Side-chain substitutions in a minibinder against a MerR family regulator

The target is a probable transcriptional regulator of the MerR family, from Alphaproteobacteria.

Target sequence: MDDDGEGKLLAISEMSDLFGVTLRTLRFYEEKGLINPVRKGARRFYTSRDVGRMRVILQAKKIGLTLVEIRRVIKLVEGGAPRRDQLLELKSICATQQDLLREQHALLQEQVAEVDSVVDSLEKLIAAS

Starting binder sequence: GEEEDAEFAAAAREAVREVYLERRGAGLIPVPWTDEDITLVADDLYFQLYMEMDQSGEESSDDLPFDEIVAKLKEFVAGQNLLALYKQFQRALQ

Computed backbone of the complex, before any changes:
């Protein structure tokens, strides 16, 4: 039990400022069970566990993980499995995302090349008109 | 509050359902979705929209009225590859 509650709990505005997210975003994360603030009346207070979860959420979303995958990551890192097993599974999740992103990147590069070709052709047509 | 959050969640589900039905009818989504599939996709797109709005720095979602956020959500959903997201969920849930 954390006896330093006031000094270690963050108000919703402090969480918002710390992570650069809106109050609506914090309420949404709570509704979906990603963070679990302590309620004191109508006010929400965020623990160090919530701060840690928020860091995981933002990092995972930055690389494109879905909410389902983010829940899986949080459960994994907070679970009791040996650290090596946690790291191996985390690597597996991220490697799958890595493959997906590389495939998407390759397709986007092809599309850019197609558009470049079209623009070049239009430049030539304009010059000949 | 909690009533407003529930209204956002419902709006997200309706936006996804509308786009899903349109693309399903056009043959772009080959497998029918359950209500649970709609909810999973909607929650993720709502989460993604807020993340993008928070990171953009142009407009805070806290500064926008409910109707404007719903309009942005509908536009955002319409631009998404719902089938690709659904497949990603299927893989994650395996």
């Amino acid at each position: 039990m954390d006896d330093d509650g006031e000094g270690k709990l963050l108000a919703i505005s402090e969480m918002s400022d710390l992570f650069g997210v809106t109050l609506r975003t914090l309420r949404f994360y709570e509704e979906k069970g990603l963070i679990n603030p302590v309620r004191k009346g109508a006010r929400r207070f965020y623990t160090s566990r919530d701060v840690g979860r928020m860091r995981v959420i933002l990092q995972a979303k930055k690389i494109g993980l879905t909410l389902v995958e983010i829940r899986r990551v949080i459960k994994l890192v907070e679970g009791g499995a040996p650290r090596r097993d946690q790291l191996l599974e985390l690597k597996s999740i991220c490697a799958t995302q890595q493959d997906l992103l590389r495939e998407q990147h390759a397709l986007l590069q092809e599309q850019v090349a197609e558009v470049d070709s079209v623009v070049d052709s239009l430049e030539k047509l304009i010059a000949a008109s | 509050g909690e009533e407003e959050d529930a209204e956002f969640a419902a709006a997200a589900r309706e936006a996804v359902r509308e786009v899903y039905l349109e693309r399903r009818g056009a043959g772009l989504i080959p497998v029918p979705w359950t209500d649970e599939d709609i909810t999973l996709v909607a929650d993720d797109l709502y989460f993604q929209l807020y993340m993008e709005m928070d990171q953009s720095g142009e407009e805070s979602s806290d500064d926008l009225p409910f109707d404007e956020i719903v309009a942005k959500l509908k536009e955002f959903v319409a631009g998404q590859n719902l089938l690709a997201l659904y497949k990603q969920f299927q893989r994650a849930l395996q």

However reasonable they look, the structures and binding effects described here are computed, not measured.

The first candidate combines F47M in binder helix 2 with I69L in helix 3, and is predicted to bind more tightly than the start. F47 lies against target residues F28, Y29, I57, K61, L67 and I70, and methionine keeps all but I57 and I70. L69 settles against the target's R24, which isoleucine only grazed. A more flexible side chain at 47 or a better fit at 69 could be responsible. Both are carried into the working design.

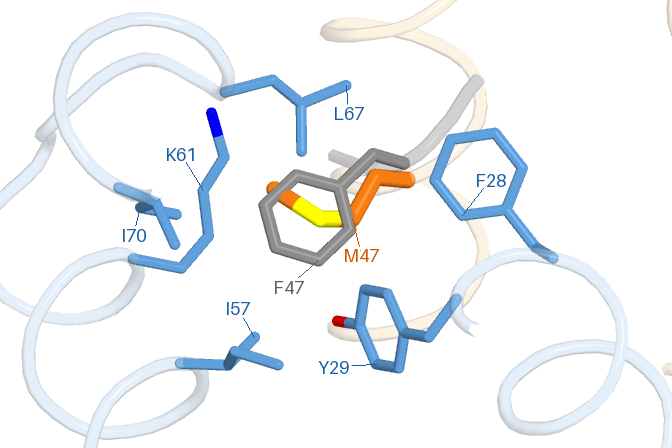
F47M, with the old side chain in gray, the new one in orange, and target residues F28, Y29, I57, K61, L67 and I70 in blue. Dashes in these pictures mark polar contacts in a single prediction; the discussion ignores those that don't recur across predictions.

D44W, in helix 2, is predicted to bind far more weakly. The aspartate forms a salt bridge with target K61, rests against T66 and hydrogen-bonds to the backbone of L67. With tryptophan, the binder cannot be placed reliably. A large ring probably cannot fit where a small carboxylate approaches the target's main chain, nor accept the same hydrogen bond. D44 stays.

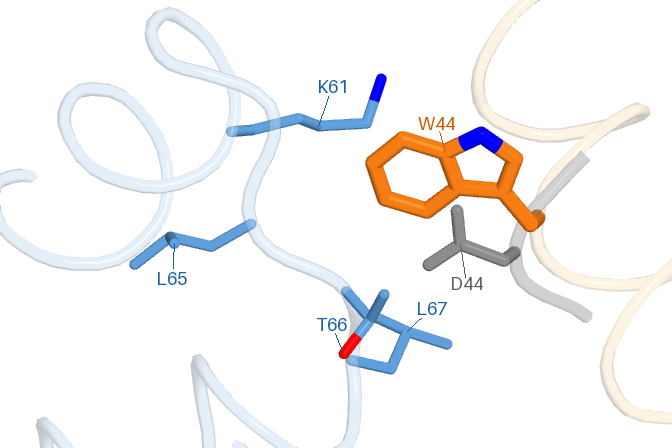
D44W beside target residues K61, L65, T66 and L67.

With Y46F, also in helix 2, predicted binding is about the same. Either ring lies against target F28, which suggests that the tyrosine hydroxyl adds little. The binder's M47 picks up a contact with target I70, to no evident benefit, and the substitution is not kept.

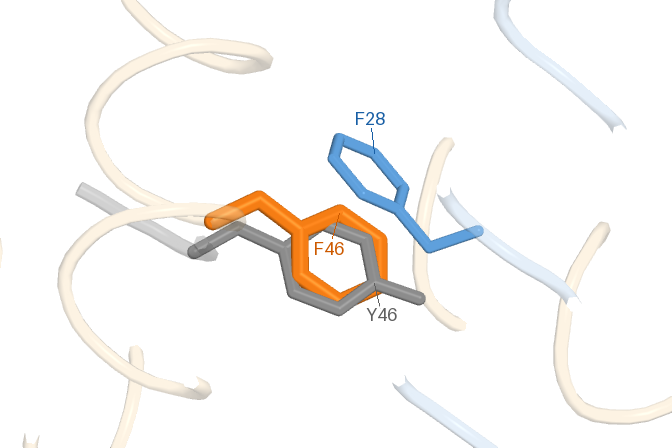
Y46F next to target residue F28.

The next candidate, L69W in helix 3, leaves predicted binding essentially unchanged. Tryptophan gives up leucine's contact with target R24 and finds no stable partner. Elsewhere, binder residues D5 and F8 engage R24, while S61 loses its hydrogen bond to target T22. These shifts may offset one another. The working design keeps L69.

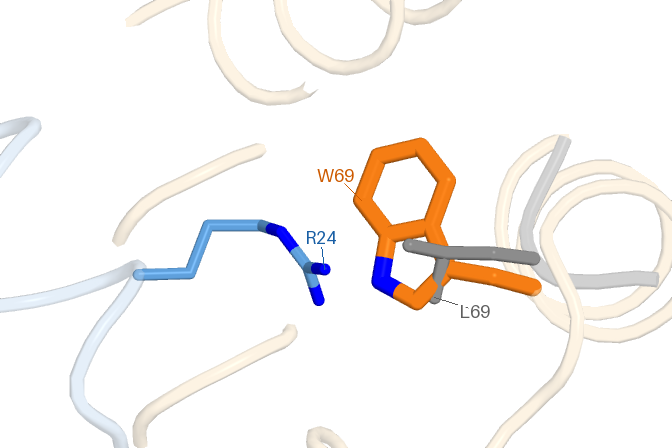
L69W with target residue R24.

Pairing D43I with Y50D in helix 2 gives a candidate expected to bind far more weakly. Beforehand, D43 forms a salt bridge with target K32 and Y50 leans against target R24; afterwards, no dependable bound arrangement emerges. Isoleucine cannot pair with a charge, and aspartate lacks tyrosine's broad surface, so either loss could be to blame. Neither substitution goes forward.

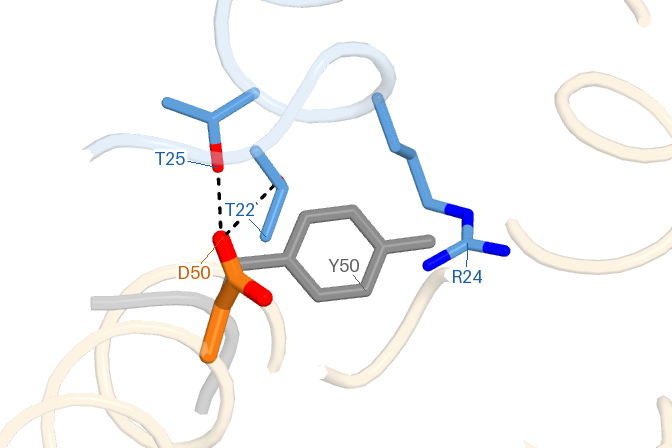
Y50D near target residues T22, R24 and T25.

M51F, in helix 2, is predicted to bind far more tightly. Methionine touches target L58 and K61, and phenylalanine extends that contact to K62. The rigid ring plausibly covers more of the nonpolar surface formed by the leucine and the lysine stems. Nearby, binder M47 reaches target I70, and Q48 gains a hydrogen bond to K61. The improvement comes even though binder A92 leaves target V68 and D44 loses its salt bridge to K61, so that bridge appears dispensable. F51 joins the working design.

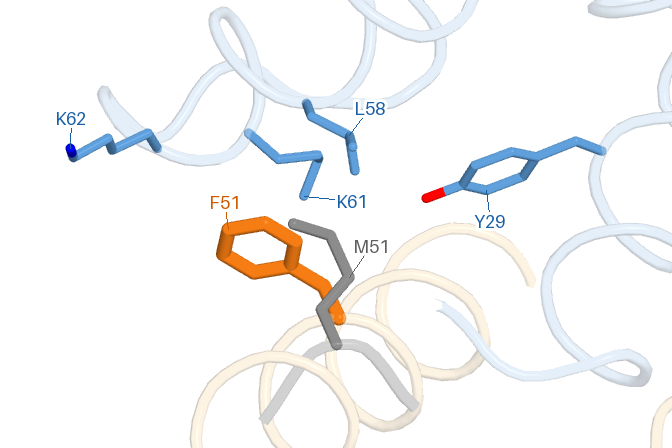
M51F among target residues Y29, L58, K61 and K62.

In helix 4, R91H makes no appreciable difference to predicted binding. Arginine only brushes target L100, and histidine is just as marginal against T96. There seems to be little here to lose, and R91 is retained.

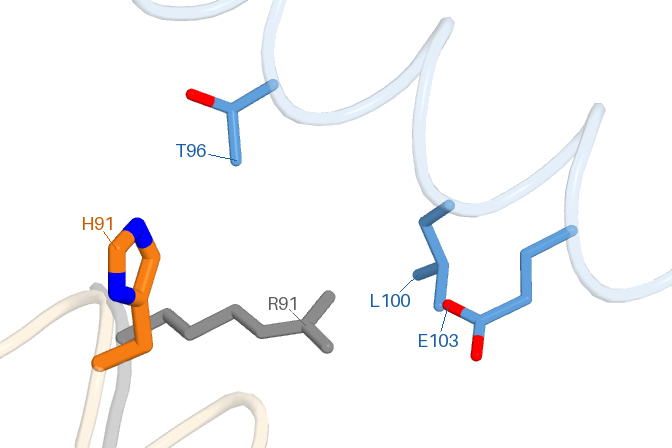
R91H with target residues T96, L100 and E103.

A92Y, one position along, is predicted to bind about as tightly as the working design. Alanine already touches target E69. Tyrosine adds a hydrogen bond to it and lies against R72, while binder D5 makes closer contact with target R27. The extra contacts bring no gain, perhaps because these charged side chains are equally well served by water. Alanine remains.

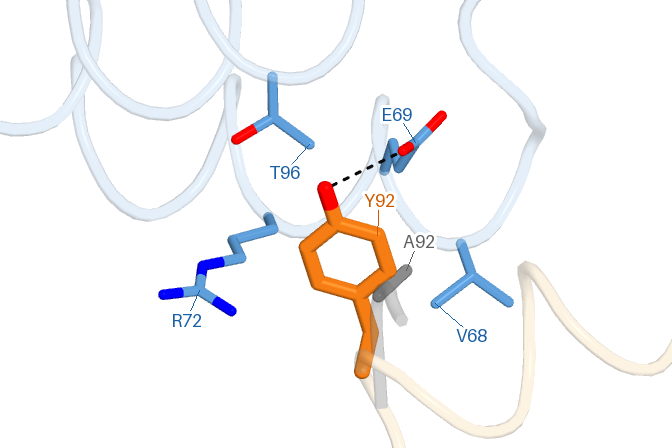
A92Y alongside target residues V68, E69, R72 and T96.

The R91F candidate also comes out level in predicted binding. Phenylalanine makes a real contact with target T96, where arginine merely skimmed L100. Since arginine, histidine and phenylalanine fare alike, this part of helix 4 is probably peripheral. The working design is unchanged.

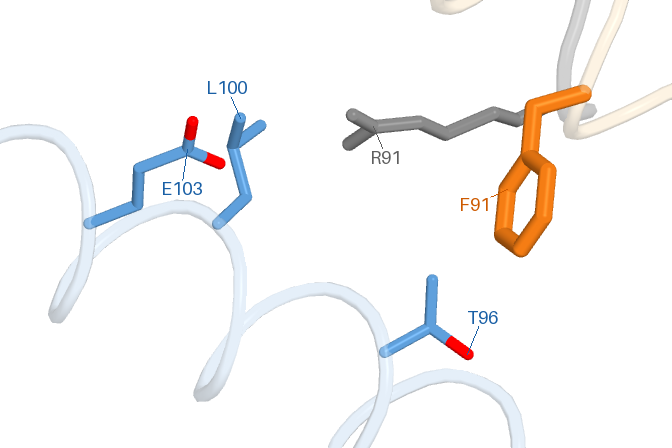
R91F facing target residues T96, L100 and E103.

With M47A and D54Y together in helix 2, the binder is predicted to bind far more weakly. Alanine still touches target F28 and L67 but falls short of Y29, K61 and I70. Tyrosine at 54 lies against target G20, V21 and L58, but gives up aspartate's hydrogen bonds to T22 and T25. An underfilled hydrophobic patch and a lost polar anchor are both plausible causes, and this candidate cannot separate them. The salt bridge from binder D44 to K61 returns without rescuing it, and both substitutions are dropped.

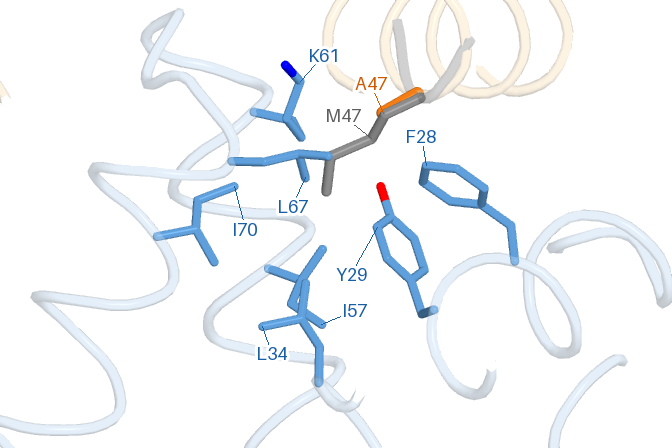
M47A amid target residues F28, Y29, L34, I57, K61, L67 and I70.

D5N, in helix 1, has no real effect on predicted binding. The salt bridge to target R27 gives way to glancing contacts with R27 and E31, and the backbone of binder L64 gains a hydrogen bond to target R24. Either the charge pair is worth little or the new bond compensates. D5 is kept.

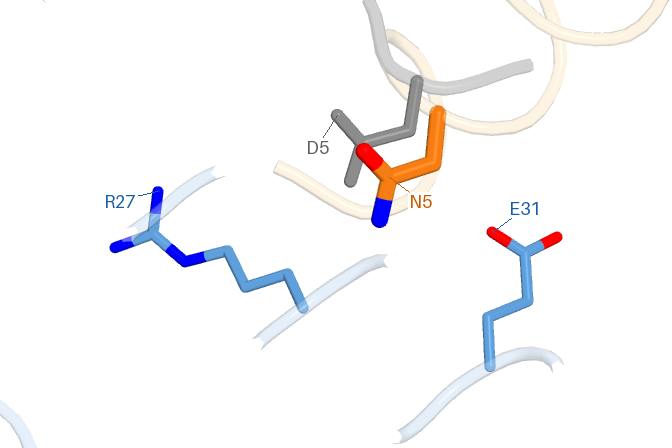
D5N near target residues R27 and E31.

S61Y, in the loop after helix 2, is predicted to bind more weakly. The backbone hydrogen bond to target R24 survives, but serine's bond to T22 does not. That bond also disappeared with L69W at no net cost, so the trouble may lie more in fitting a bulky ring into this loop. Serine stays.

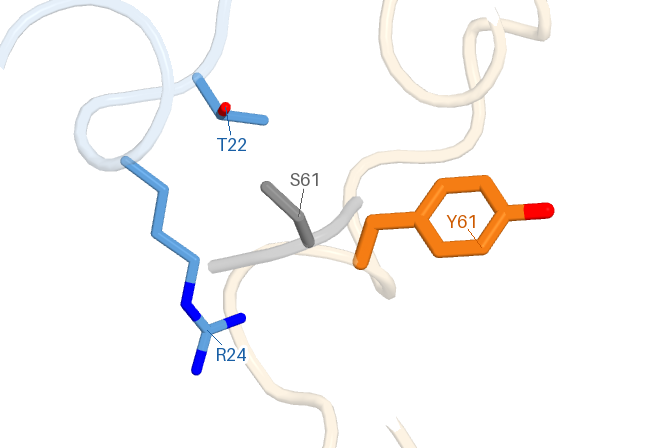
S61Y beside target residues T22 and R24.

A candidate carrying D62H in the same loop and Q88L in helix 4 is expected to bind far more weakly. D62 hydrogen-bonds to the backbone of target L23 and R24, at the start of a helix, where free amide groups typically welcome a carboxylate. Histidine keeps only a contact with T22. Binder S61 also loses its bonds to T22 and R24, and Y50 leaves target F28. At 88, leucine retains target L100 but loses T66. New salt bridges from binder E2 to target R39 and R44 do not make up the difference. The disrupted loop is a plausible cause, though Q88L may contribute, and neither substitution is adopted.

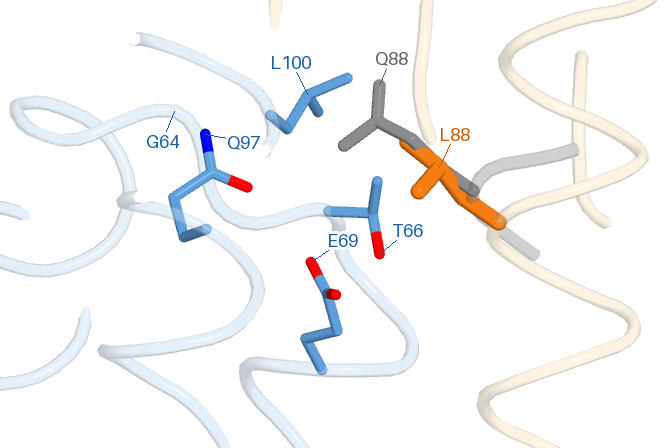
Q88L with target residues G64, T66, E69, Q97 and L100.

Y46I, in helix 2, is predicted to bind more tightly. Isoleucine meets target F28, just as tyrosine and phenylalanine did, and the only new interaction is a salt bridge from binder D5 to target R24. The contacts do not clearly explain the gain, although a compact branched side chain may fit against F28 better than either ring. I46 enters the working design.

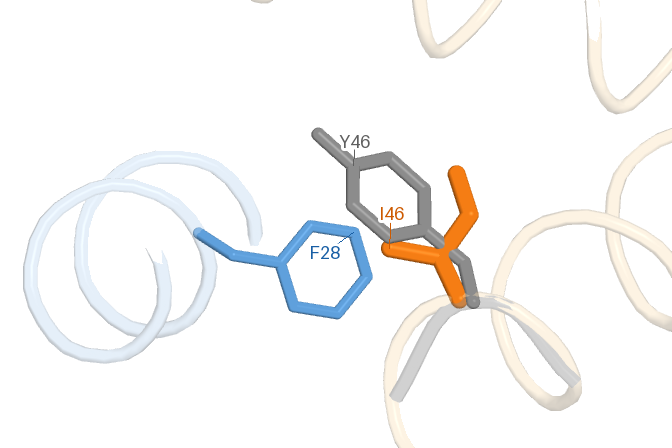
Y46I against target residue F28.

Combining E2T in helix 1 with F89H in helix 4 leaves predicted binding where it was. Threonine loses the salt bridge to target R39, while histidine sits against target T66 and V68 as phenylalanine did. The simplest reading is that the bridge matters little and that a more polar ring can serve at 89. Neither is carried forward.

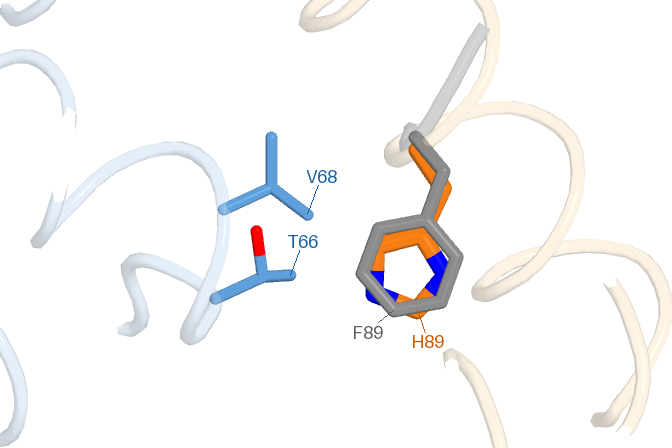
F89H next to target residues T66 and V68.

L40M in helix 2, together with S61D in the loop, is predicted to bind about equally well. Residue 40 hardly reaches target V68 in either form. Aspartate at 61 keeps the backbone bond to target R24 and loses the bond to T22, as tyrosine did, which supports the idea that tyrosine's size was the problem. R24 meanwhile trades its salt bridges with binder E4 and D5 for one with D62. The working design keeps L40 and S61.

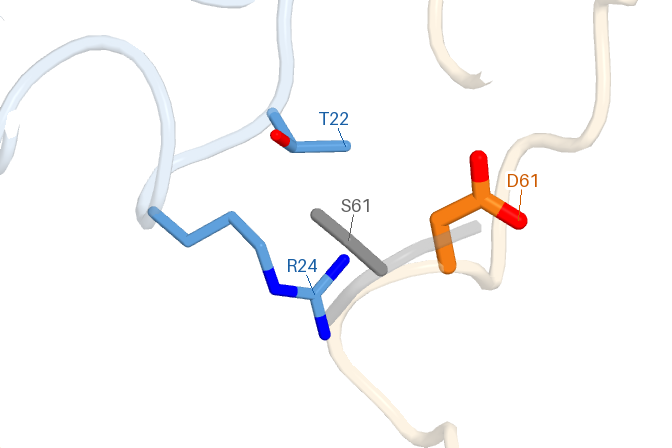
S61D with target residues T22 and R24.

For E2D in helix 1 plus S60L in the loop, computed binding is much the same. The shorter aspartate no longer holds target R39, and leucine rests against target T22, which serine scarcely reached. Both effects may be small, or they may cancel. The pair is set aside.

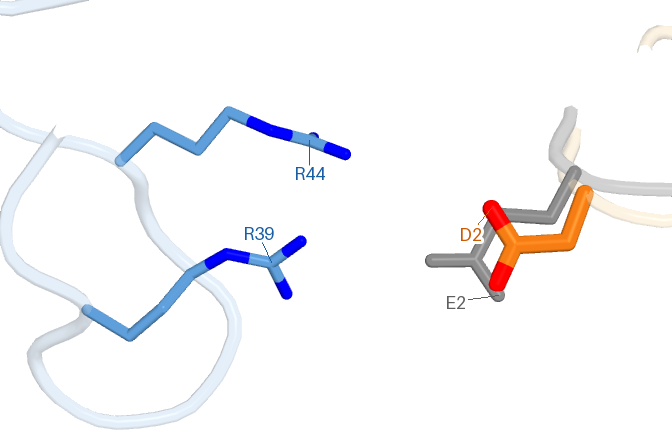
E2D near target residues R39 and R44.

Q48T, in helix 2, is predicted to bind neither more tightly nor more weakly. Threonine hydrogen-bonds to target K61 as glutamine does, so the smaller polar side chain seems able to do the same job. Q48 remains.

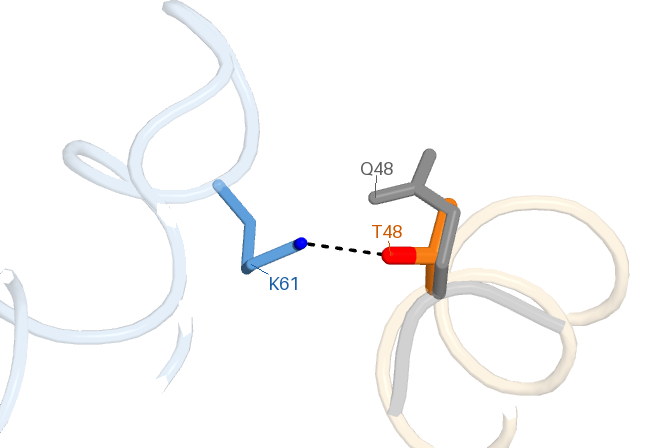
Q48T beside target residue K61.

The best design of the series carries Y46I, F47M, M51F and I69L. It is predicted to bind far more tightly than the start, and its interface is modelled with confidence.

Final binder sequence: GEEEDAEFAAAAREAVREVYLERRGAGLIPVPWTDEDITLVADDLIMQLYFEMDQSGEESSDDLPFDELVAKLKEFVAGQNLLALYKQFQRALQ

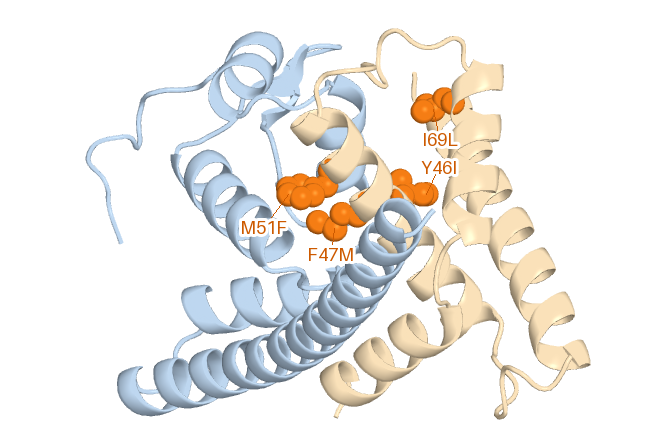
The whole final complex, with the target in pale blue, the binder in pale orange, and the side chains that differ from the start as orange spheres.

Against this target, the predictions favor a hydrophobic face on binder helix 2 flanked by small polar anchors. The clearest preferences are phenylalanine at 51, against target L58, K61 and K62, and isoleucine over an aromatic ring at 46, against target F28. Methionine at 47 covers the target patch around Y29, L67 and I70, and leucine at 69 in helix 3 meets target R24, though these two improve the prediction as a pair and cannot be credited separately.

For the anchors, the predictions favor keeping aspartate at binder position 44 for the target's L67 backbone, at 54 for T22 and T25, and at 62 for the backbone of L23 and R24. Binder D43, Y50 and Q88 are also best left alone. Of these positions, only 44 is tested by itself, so the case for the others rests on paired substitutions. Bulky rings at 44 and 61 are disfavored, and rings at 54 or 62 and alanine at 47 are suspect. Binder positions 2, 5, 40, 48, 60, 89, 91 and 92 tolerate the substitutions tried, but adding contacts there brings no predicted gain in binding.